Scientist: The target is an anti-sigma factor antagonist from a Rhodospirillaceae bacterium: MEMNLEEVGSISRFILNGKLDAKGAEQIELRFTAAVSGRTKVAIDLAAVDYISSIGIRILVVAGKTVARRGGKLVMFSASETVAKILMAAGVTDFLPLLEDWAAASQSFA

The starting binder is a nanobody, numbered sequentially along its chain: EVQLVESGGGLVQAGGSLRLSCVASGIDLSDDGMAWYRQPPGNERDWVATIFDDLTLYADSVKGRFTVSRDNAKNTLYLQMNSLEPEDTATYYCWDFDRDIWGQGTLVTVSS

The two are predicted to dock like this:
């Protein structure tokens, strides 16, 4: 699991690549949590995420709560069908918006 | 053999309470994401609650009335259901979504 951060205007785009499972979460969690803390417009790019486990979901939900506590918003976008179904089935999309693409994600902050 | 077995269902009057249990055998639930689903008679399964470690999420229809928890020492997932309504009548299933394993279900009937 790799993570890259792009600042696009005022929006922080977190690009995840690989499997966000227990091992993938361990590889990025400290850096991801630190980078999210203090940002208010966070967009998680899931286009290159092959799989997400409950531990990976927990990291995203905790990050969303951290951003919301600061009056901000965390959204996800471009999930594969498999990843999208898991997020929906676990009830996460009631909490964190899952949007179709970057255009939709960037517009959600307007 | 890997199994999830729900128990604690039954007939209860509206306003009553029940506690459902989901006991796992053949696997350790400690690090798994777990959920409760329910299937009302003649309908599809609906999401009820999810637990990841110490984080919990609830469907709006049950929020404030239901509490999901687990006891790792007993390898058991719980659903405490309070202020039950006739609309809560369903077969309740536990689901280990990291392993994609479902229990057989336990029937809850809430009479008016």
């Amino acid at each position: 699991m790799e993570m890259n951060l792009e600042e696009v205007g005022s929006i922080s785009r977190f690009i995840l690549n690989g499997k966000l499972d227990a091992k993938g979460a361990e590889q990025i969690e400290l850096r991801f949590t630190a980078a999210v803390s203090g940002r208010t417009k966070v967009a998680i790019d899931l286009a290159a995420v092959d799989y997400i486990s409950s531990i990976g979901i927990r990291i995203l939900v905790v990050a969303g709560k951290t951003v919301a506590r600061r009056g901000g918003k965390l959204v996800m976008f471009s999930a594969s069908e498999t990843v999208a179904k898991i997020l929906m089935a676990a009830g996460v999309t009631d909490f964190l918006p899952l949007l179709e693409d970057w255009a939709a994600a960037s517009q959600s902050f307007a | 053999e890997v199994q999830l077995v729900e128990s604690g269902g039954g007939l209860v009057q509206a306003g009553g309470s029940l506690r459902l249990s989901c006991v796992a055998s053949g696997i350790d639930l400690s690090d798994d994401g777990m959920a409760w689903y329910r299937q009302p008679p003649g309908n599809e399964r609906d999401w009820v609650a999810t637990i990841f470690d110490d984080l919990t999420l609830y469907a709006d229809s049950v929020k404030g009335r239901f509490t999901v928890s687990r006891d790792n020492a007993k390898n058991t997932l719980y659903l405490q259901m309070n202020s039950l309504e006739p609309e809560d009548t369903a077969t309740y299933y536990c689901w280990d979504f990291d392993r994609d394993i479902w229990g057989q279900g336990t029937l809850v009937t809430v009479s008016s």

All structures and binding effects here are computed rather than measured.

The first candidate changes binder phenylalanine 52, which rests against target Ile57 and Arg58, to serine. Suppose I claim it binds better than the starting design. Do you agree?

Colleague: I disagree; it is predicted to bind worse. Ser52 touches target Ser54 and hydrogen-bonds to its backbone, but the ring's contacts disappear, and nearby binder residues lose target Lys65 and Val92. A small polar group probably cannot replace that packing. The starting design remains the current lead.

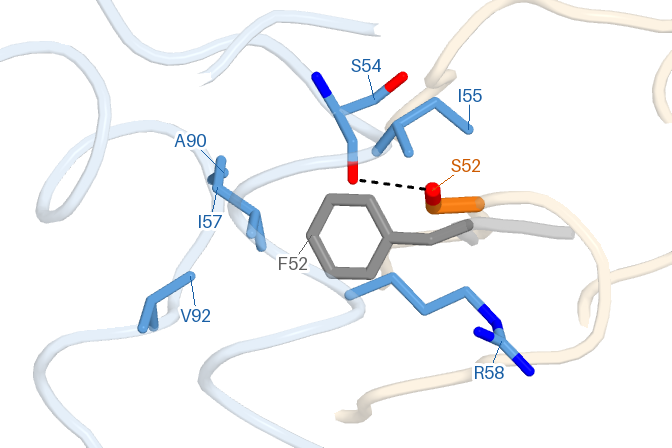
Phenylalanine 52 to serine, with the old side chain gray, the new one orange, and target residues including Ser54, Ile57 and Arg58 blue. Each close-up shows one of several predicted models, with close polar atoms joined by dashes; the text follows the consensus of the predictions, so the two can differ.

Scientist: Next come leucine 55 to tryptophan and aspartate 98 to leucine. Leu55 touches target Arg58, Val61 and Lys65, while Asp98 hydrogen-bonds to the backbone and side chain of target Ser54. Is the binder likely to get stickier?

Colleague: No, likely far less sticky. No reliable bound arrangement emerges. Leucine cannot make aspartate's hydrogen bonds, and tryptophan may be too bulky, but either mutation could be responsible.

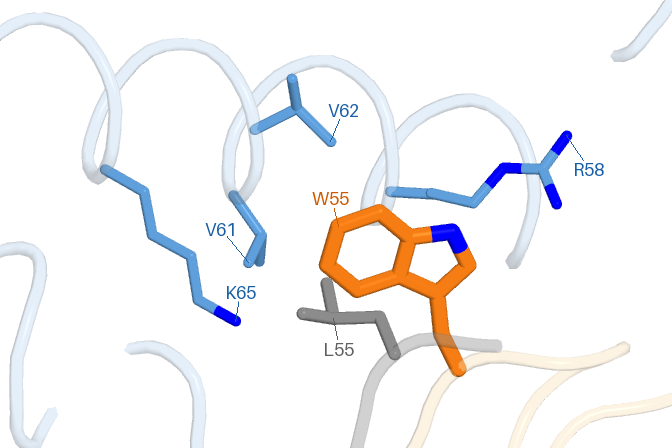
Leucine 55 to tryptophan beside target Arg58, Val61, Val62 and Lys65.

Scientist: Would phenylalanine 52 to valine with aspartate 98 to alanine be stronger or weaker? The ring meets target Ile57 and Arg58, and the aspartate holds target Ser54.

Colleague: Much weaker, the prediction suggests, and the binder's placement is too uncertain to describe contacts. Shortening both side chains may sacrifice packing and hydrogen bonding at once.

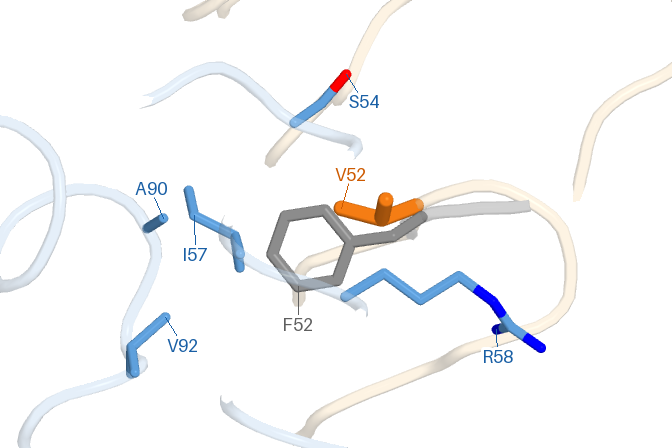
Phenylalanine 52 to valine near target Ser54, Ile57 and Arg58.

Scientist: Take aspartate 53 to tyrosine with leucine 55 to methionine. Asp53 forms a salt bridge with target Arg58, and Leu55 lies against target Arg58, Val61 and Lys65. I say this binds better. Agree?

Colleague: Disagree; predicted binding is about equal, so neither mutation is kept. Tyr53 rests on target Ile55 and Arg58, Met55 meets target Val61, Val62 and Lys65, and binder Phe52 gains target Val61. The added packing may offset the missing salt bridge.

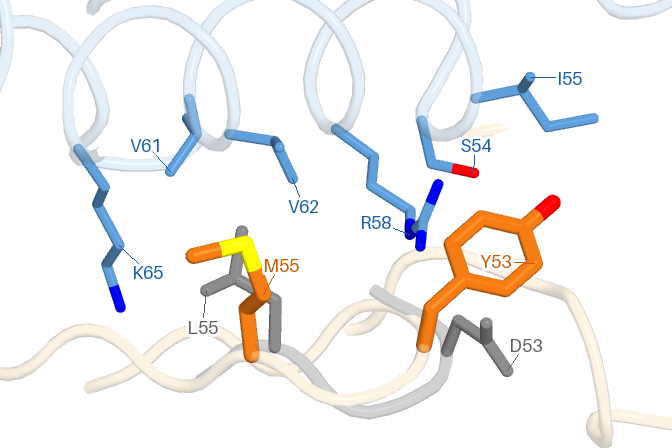
Aspartate 53 to tyrosine and leucine 55 to methionine, with target Ile55, Arg58, Val61, Val62 and Lys65.

Scientist: In the binder's CDR3 loop, Phe97 touches target Ser54 and Ala90. Is phenylalanine 97 to leucine likely to make it stickier?

Colleague: Yes, it is predicted to be stickier, and this becomes the current lead. Leu97 keeps only target Ser54. Binder Trp47 gains a hydrogen bond to the backbone of target Ala90, and binder Leu57 reaches target Val61, although binder Asp53 loses its salt bridge. The smaller hydrophobic side chain may let the surfaces settle together more comfortably.

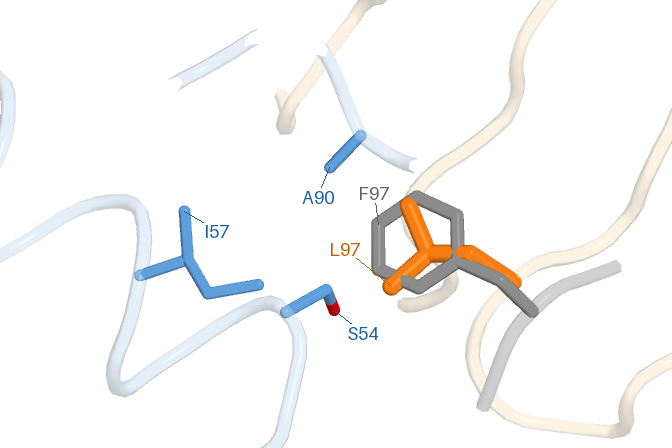
Phenylalanine 97 to leucine among target Ser54, Ile57 and Ala90.

Scientist: Now consider tryptophan 95 to glutamate with leucine 97 to asparagine. The old residues touch target Ala89 and Ser54, respectively. Is that a stronger or weaker candidate?

Colleague: Far weaker, as modelled, with no dependable picture of the complex. Putting charged and polar groups where hydrophobic ones sat probably makes this surface costly to bury, though the two effects cannot be separated.

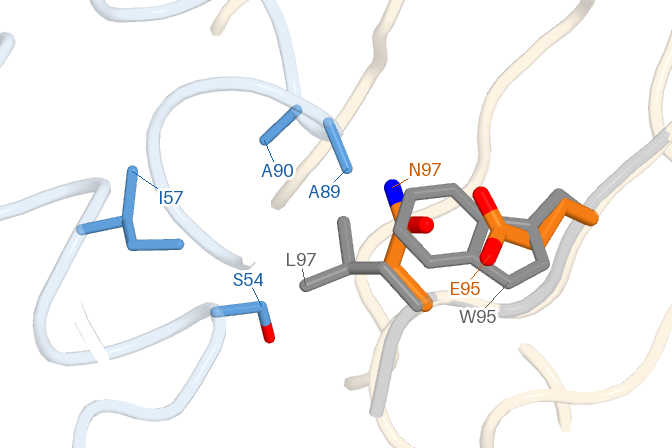
Tryptophan 95 to glutamate and leucine 97 to asparagine, overlaid on the earlier design's pose beside target Ser54, Ala89 and Ala90.

Scientist: Aspartate 98 to glutamine, alone, replaces the residue that hydrogen-bonds to both backbone and side chain of target Ser54. Would you agree that it beats the current lead?

Colleague: No, it is expected to bind far worse. Gln98 instead hydrogen-bonds to target Tyr51 and touches target Ser53, while binder Trp47 loses its hydrogen bond. The longer, neutral side chain seems poorly matched to the serine that aspartate holds.

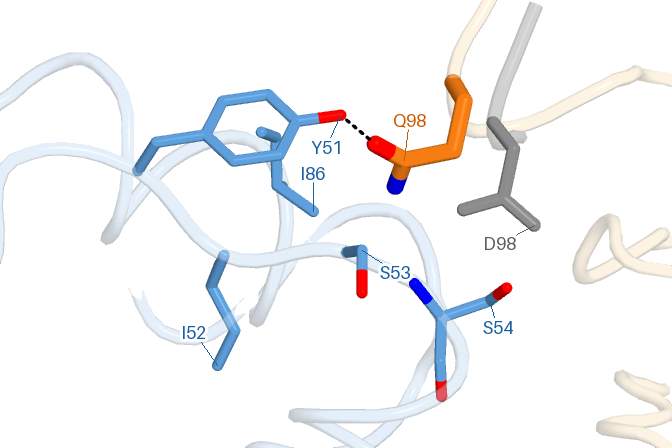
Aspartate 98 to glutamine near target Tyr51, Ser53 and Ser54.

Scientist: Binder Tyr58, in CDR2, only grazes target Phe95. Is tyrosine 58 to leucine likely to add stickiness?

Colleague: No, predicted binding is essentially unchanged, and the current lead stays. Leu58 makes the same glancing contact, so this position probably contributes little.

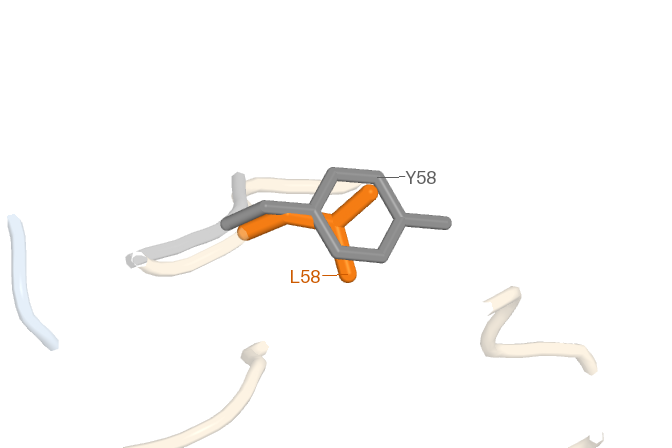
Tyrosine 58 to leucine, with no target residue close enough to be drawn.

Scientist: Its neighbor Leu57 sits against target Val61, Val92 and Phe95. Would leucine 57 to glutamine be stronger or weaker?

Colleague: Much weaker, by the prediction. Gln57 retains only target Phe95, although binder Phe52 picks up target Val92. A polar amide is probably a poor partner for this hydrophobic patch, which offers little in exchange for the water it must shed.

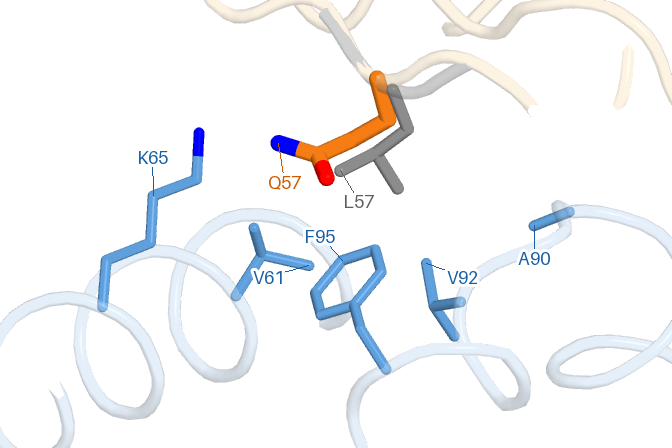
Leucine 57 to glutamine facing target Val61, Val92 and Phe95.

Scientist: Here aspartate 53 to tyrosine accompanies leucine 55 to isoleucine. In the current lead, Asp53 just brushes target Arg58, and Leu55 contacts target Arg58, Val61 and Lys65. My claim is that binding improves. Agree or disagree?

Colleague: Disagree; computed binding is about the same, so the pair is dropped. Tyr53 meets target Ile55 and Arg58, and the new isoleucine meets target Val62. Binder Phe52 trades target Ser54 for Val61, binder Leu57 loses that valine, and binder Trp47 loses its hydrogen bond. Gains and losses appear to cancel.

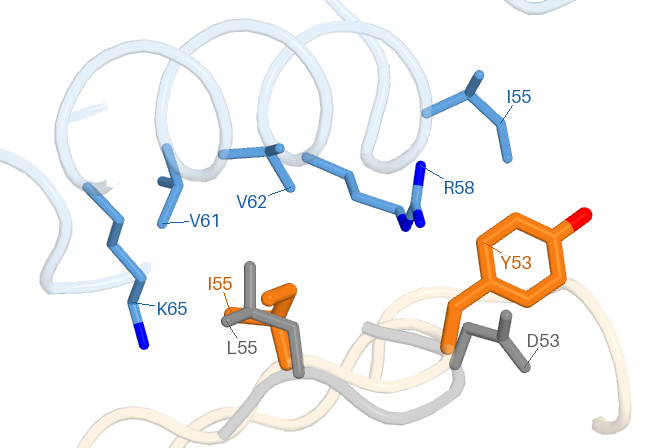
Aspartate 53 to tyrosine and leucine 55 to isoleucine, with target Ile55, Arg58 and Val62.

Scientist: What about phenylalanine 52 to leucine with leucine 55 to valine? Phe52 currently touches target Ser54, Ile57 and Arg58, and Leu55 touches target Arg58, Val61 and Lys65. Is that likely to be stickier?

Colleague: Yes, stickier in the prediction, and both mutations join Leu97 in the current lead. Leu52 keeps all three of the ring's partners, Val55 keeps only target Arg58, and binder Asp53 regains its salt bridge. Trimmer hydrophobic side chains may seat CDR2 better against the target helix, but neither mutation can take the credit alone.

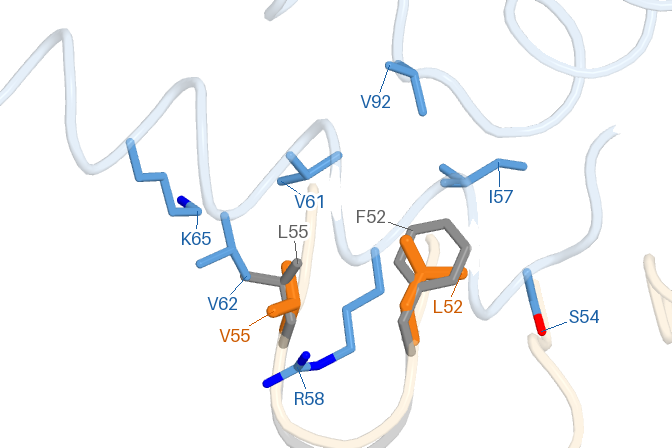
Phenylalanine 52 to leucine and leucine 55 to valine beside target Ser54, Ile57, Arg58 and Val61.

Scientist: Aspartate 53 to glycine changes the residue making that bridge to target Arg58. Stronger or weaker?

Colleague: Neither; it is modelled as equivalent, and the current lead keeps aspartate. Gly53 has no consistent contact with the target. The bridge seems dispensable, perhaps because binder Asp54 also pairs with the same arginine.

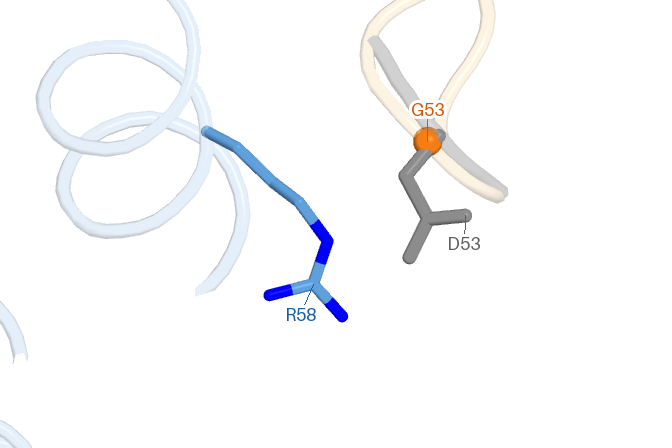
Aspartate 53 to glycine beside target Arg58.

Scientist: In CDR1, binder Gly33 hydrogen-bonds through its backbone to target Ser54. I propose that glycine 33 to threonine binds better. Do you agree?

Colleague: I disagree; it is predicted to bind far worse. Thr33 hydrogen-bonds to that serine, but binder Leu52 and Leu97 lose touch with it, and binder Asp98 loses the bond to its backbone. New contacts elsewhere with target Arg58, Lys65 and Ala90 do not compensate. A side chain here probably crowds the space around the serine.

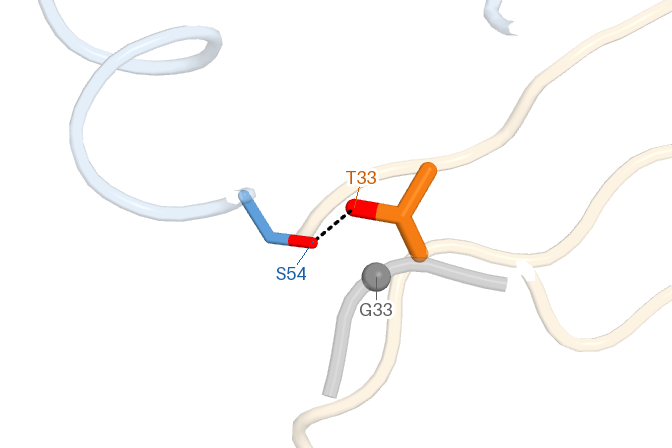
Glycine 33 to threonine next to target Ser54.

Scientist: Is glycine 33 to serine with aspartate 98 to glutamine likely to make the binder stickier? Both old residues hydrogen-bond to target Ser54.

Colleague: No, it is expected to be far less sticky. Ser33 touches target Ser54, and Gln98 only skims target Tyr51 and Ser54. Losing the hydrogen bonds probably outweighs new packing elsewhere on target Arg58 and Ala90. The glutamine is damaging by itself in an earlier candidate, so the share due to binder Ser33 is unclear.

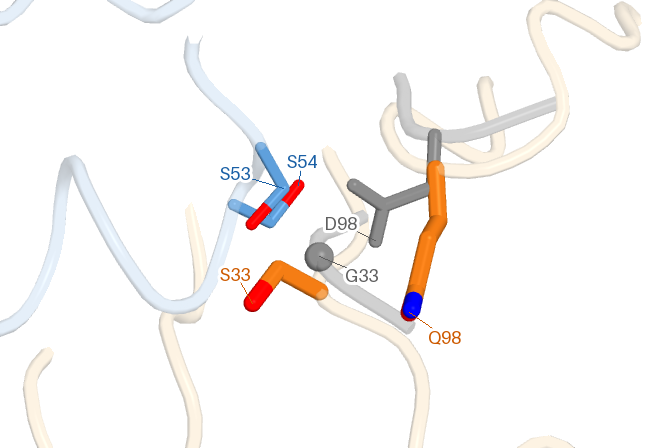
Glycine 33 to serine and aspartate 98 to glutamine, with target Ser53 and Ser54.

Scientist: Would aspartate 98 to asparagine, again at the hydrogen bonds to target Ser54, give a stronger or weaker candidate?

Colleague: Weaker, the prediction says. Asn98 keeps a hydrogen bond to the serine's side chain but loses the backbone bond and the packing. Asparagine is about aspartate's size, so the charged carboxylate, with two oxygens accepting hydrogen bonds, seems to matter.

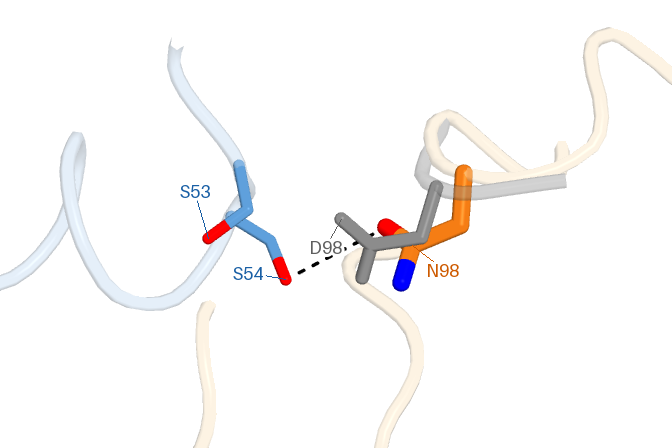
Aspartate 98 to asparagine beside target Ser53 and Ser54.

Scientist: Take glycine 33 to serine with leucine 57 to lysine. Gly33 bonds to target Ser54, and Leu57 rests on target Val61 and Val92. I claim this beats the current lead. Agree?

Colleague: Disagree; computed binding is far worse, with no trustworthy placement on the target. Lysine would bring charge to a hydrophobic patch and serine may crowd its surroundings, but their separate effects are unknown.

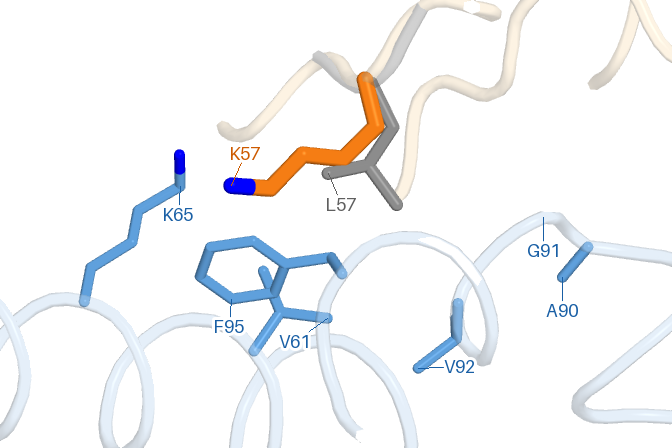
Leucine 57 to lysine, overlaid on the earlier design's pose near target Val61, Val92 and Phe95.

Scientist: Which design comes out best overall?

Colleague: The one carrying phenylalanine 52 to leucine, leucine 55 to valine and phenylalanine 97 to leucine. It is predicted to bind far better than the start, with a confidently modelled interface. Its sequence is: EVQLVESGGGLVQAGGSLRLSCVASGIDLSDDGMAWYRQPPGNERDWVATILDDVTLYADSVKGRFTVSRDNAKNTLYLQMNSLEPEDTATYYCWDLDRDIWGQGTLVTVSS

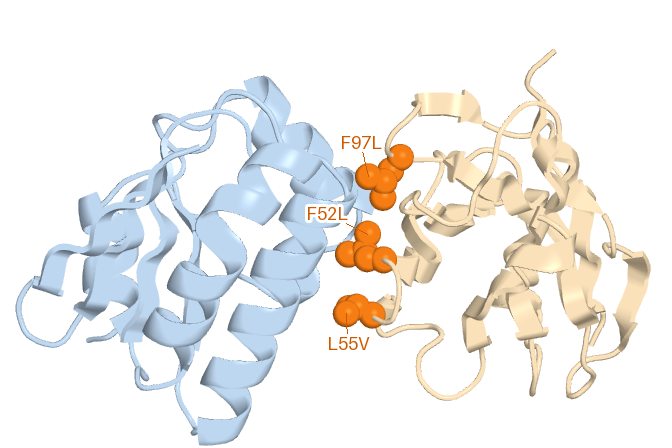
The whole final complex, with the target pale blue, the binder pale orange, and side chains that differ from the start as orange spheres.

Scientist: So what does this target want from a binder?

Colleague: The predictions favor a close fit around target Ser54, with glycine at binder position 33 and aspartate at 98 supplying hydrogen bonds. They also favor hydrophobic side chains of moderate size: binder Leu57 on target Val61 and Val92, binder Leu97 beside target Ser54, and the binder pair Leu52 and Val55 along the helix bearing target Arg58.

Binder Tyr37, Trp47, Thr50 and Trp95 hold target Ala89 through Gly91, and binder Asp54 pairs with target Arg58, though none of these is mutated alone. Binder positions 53 and 58 appear tolerant. The predictions argue against added bulk at binder position 33, polar replacements at 52 or 57, making 95 and 97 polar together, and exchanging Asp98 even for a similar amide.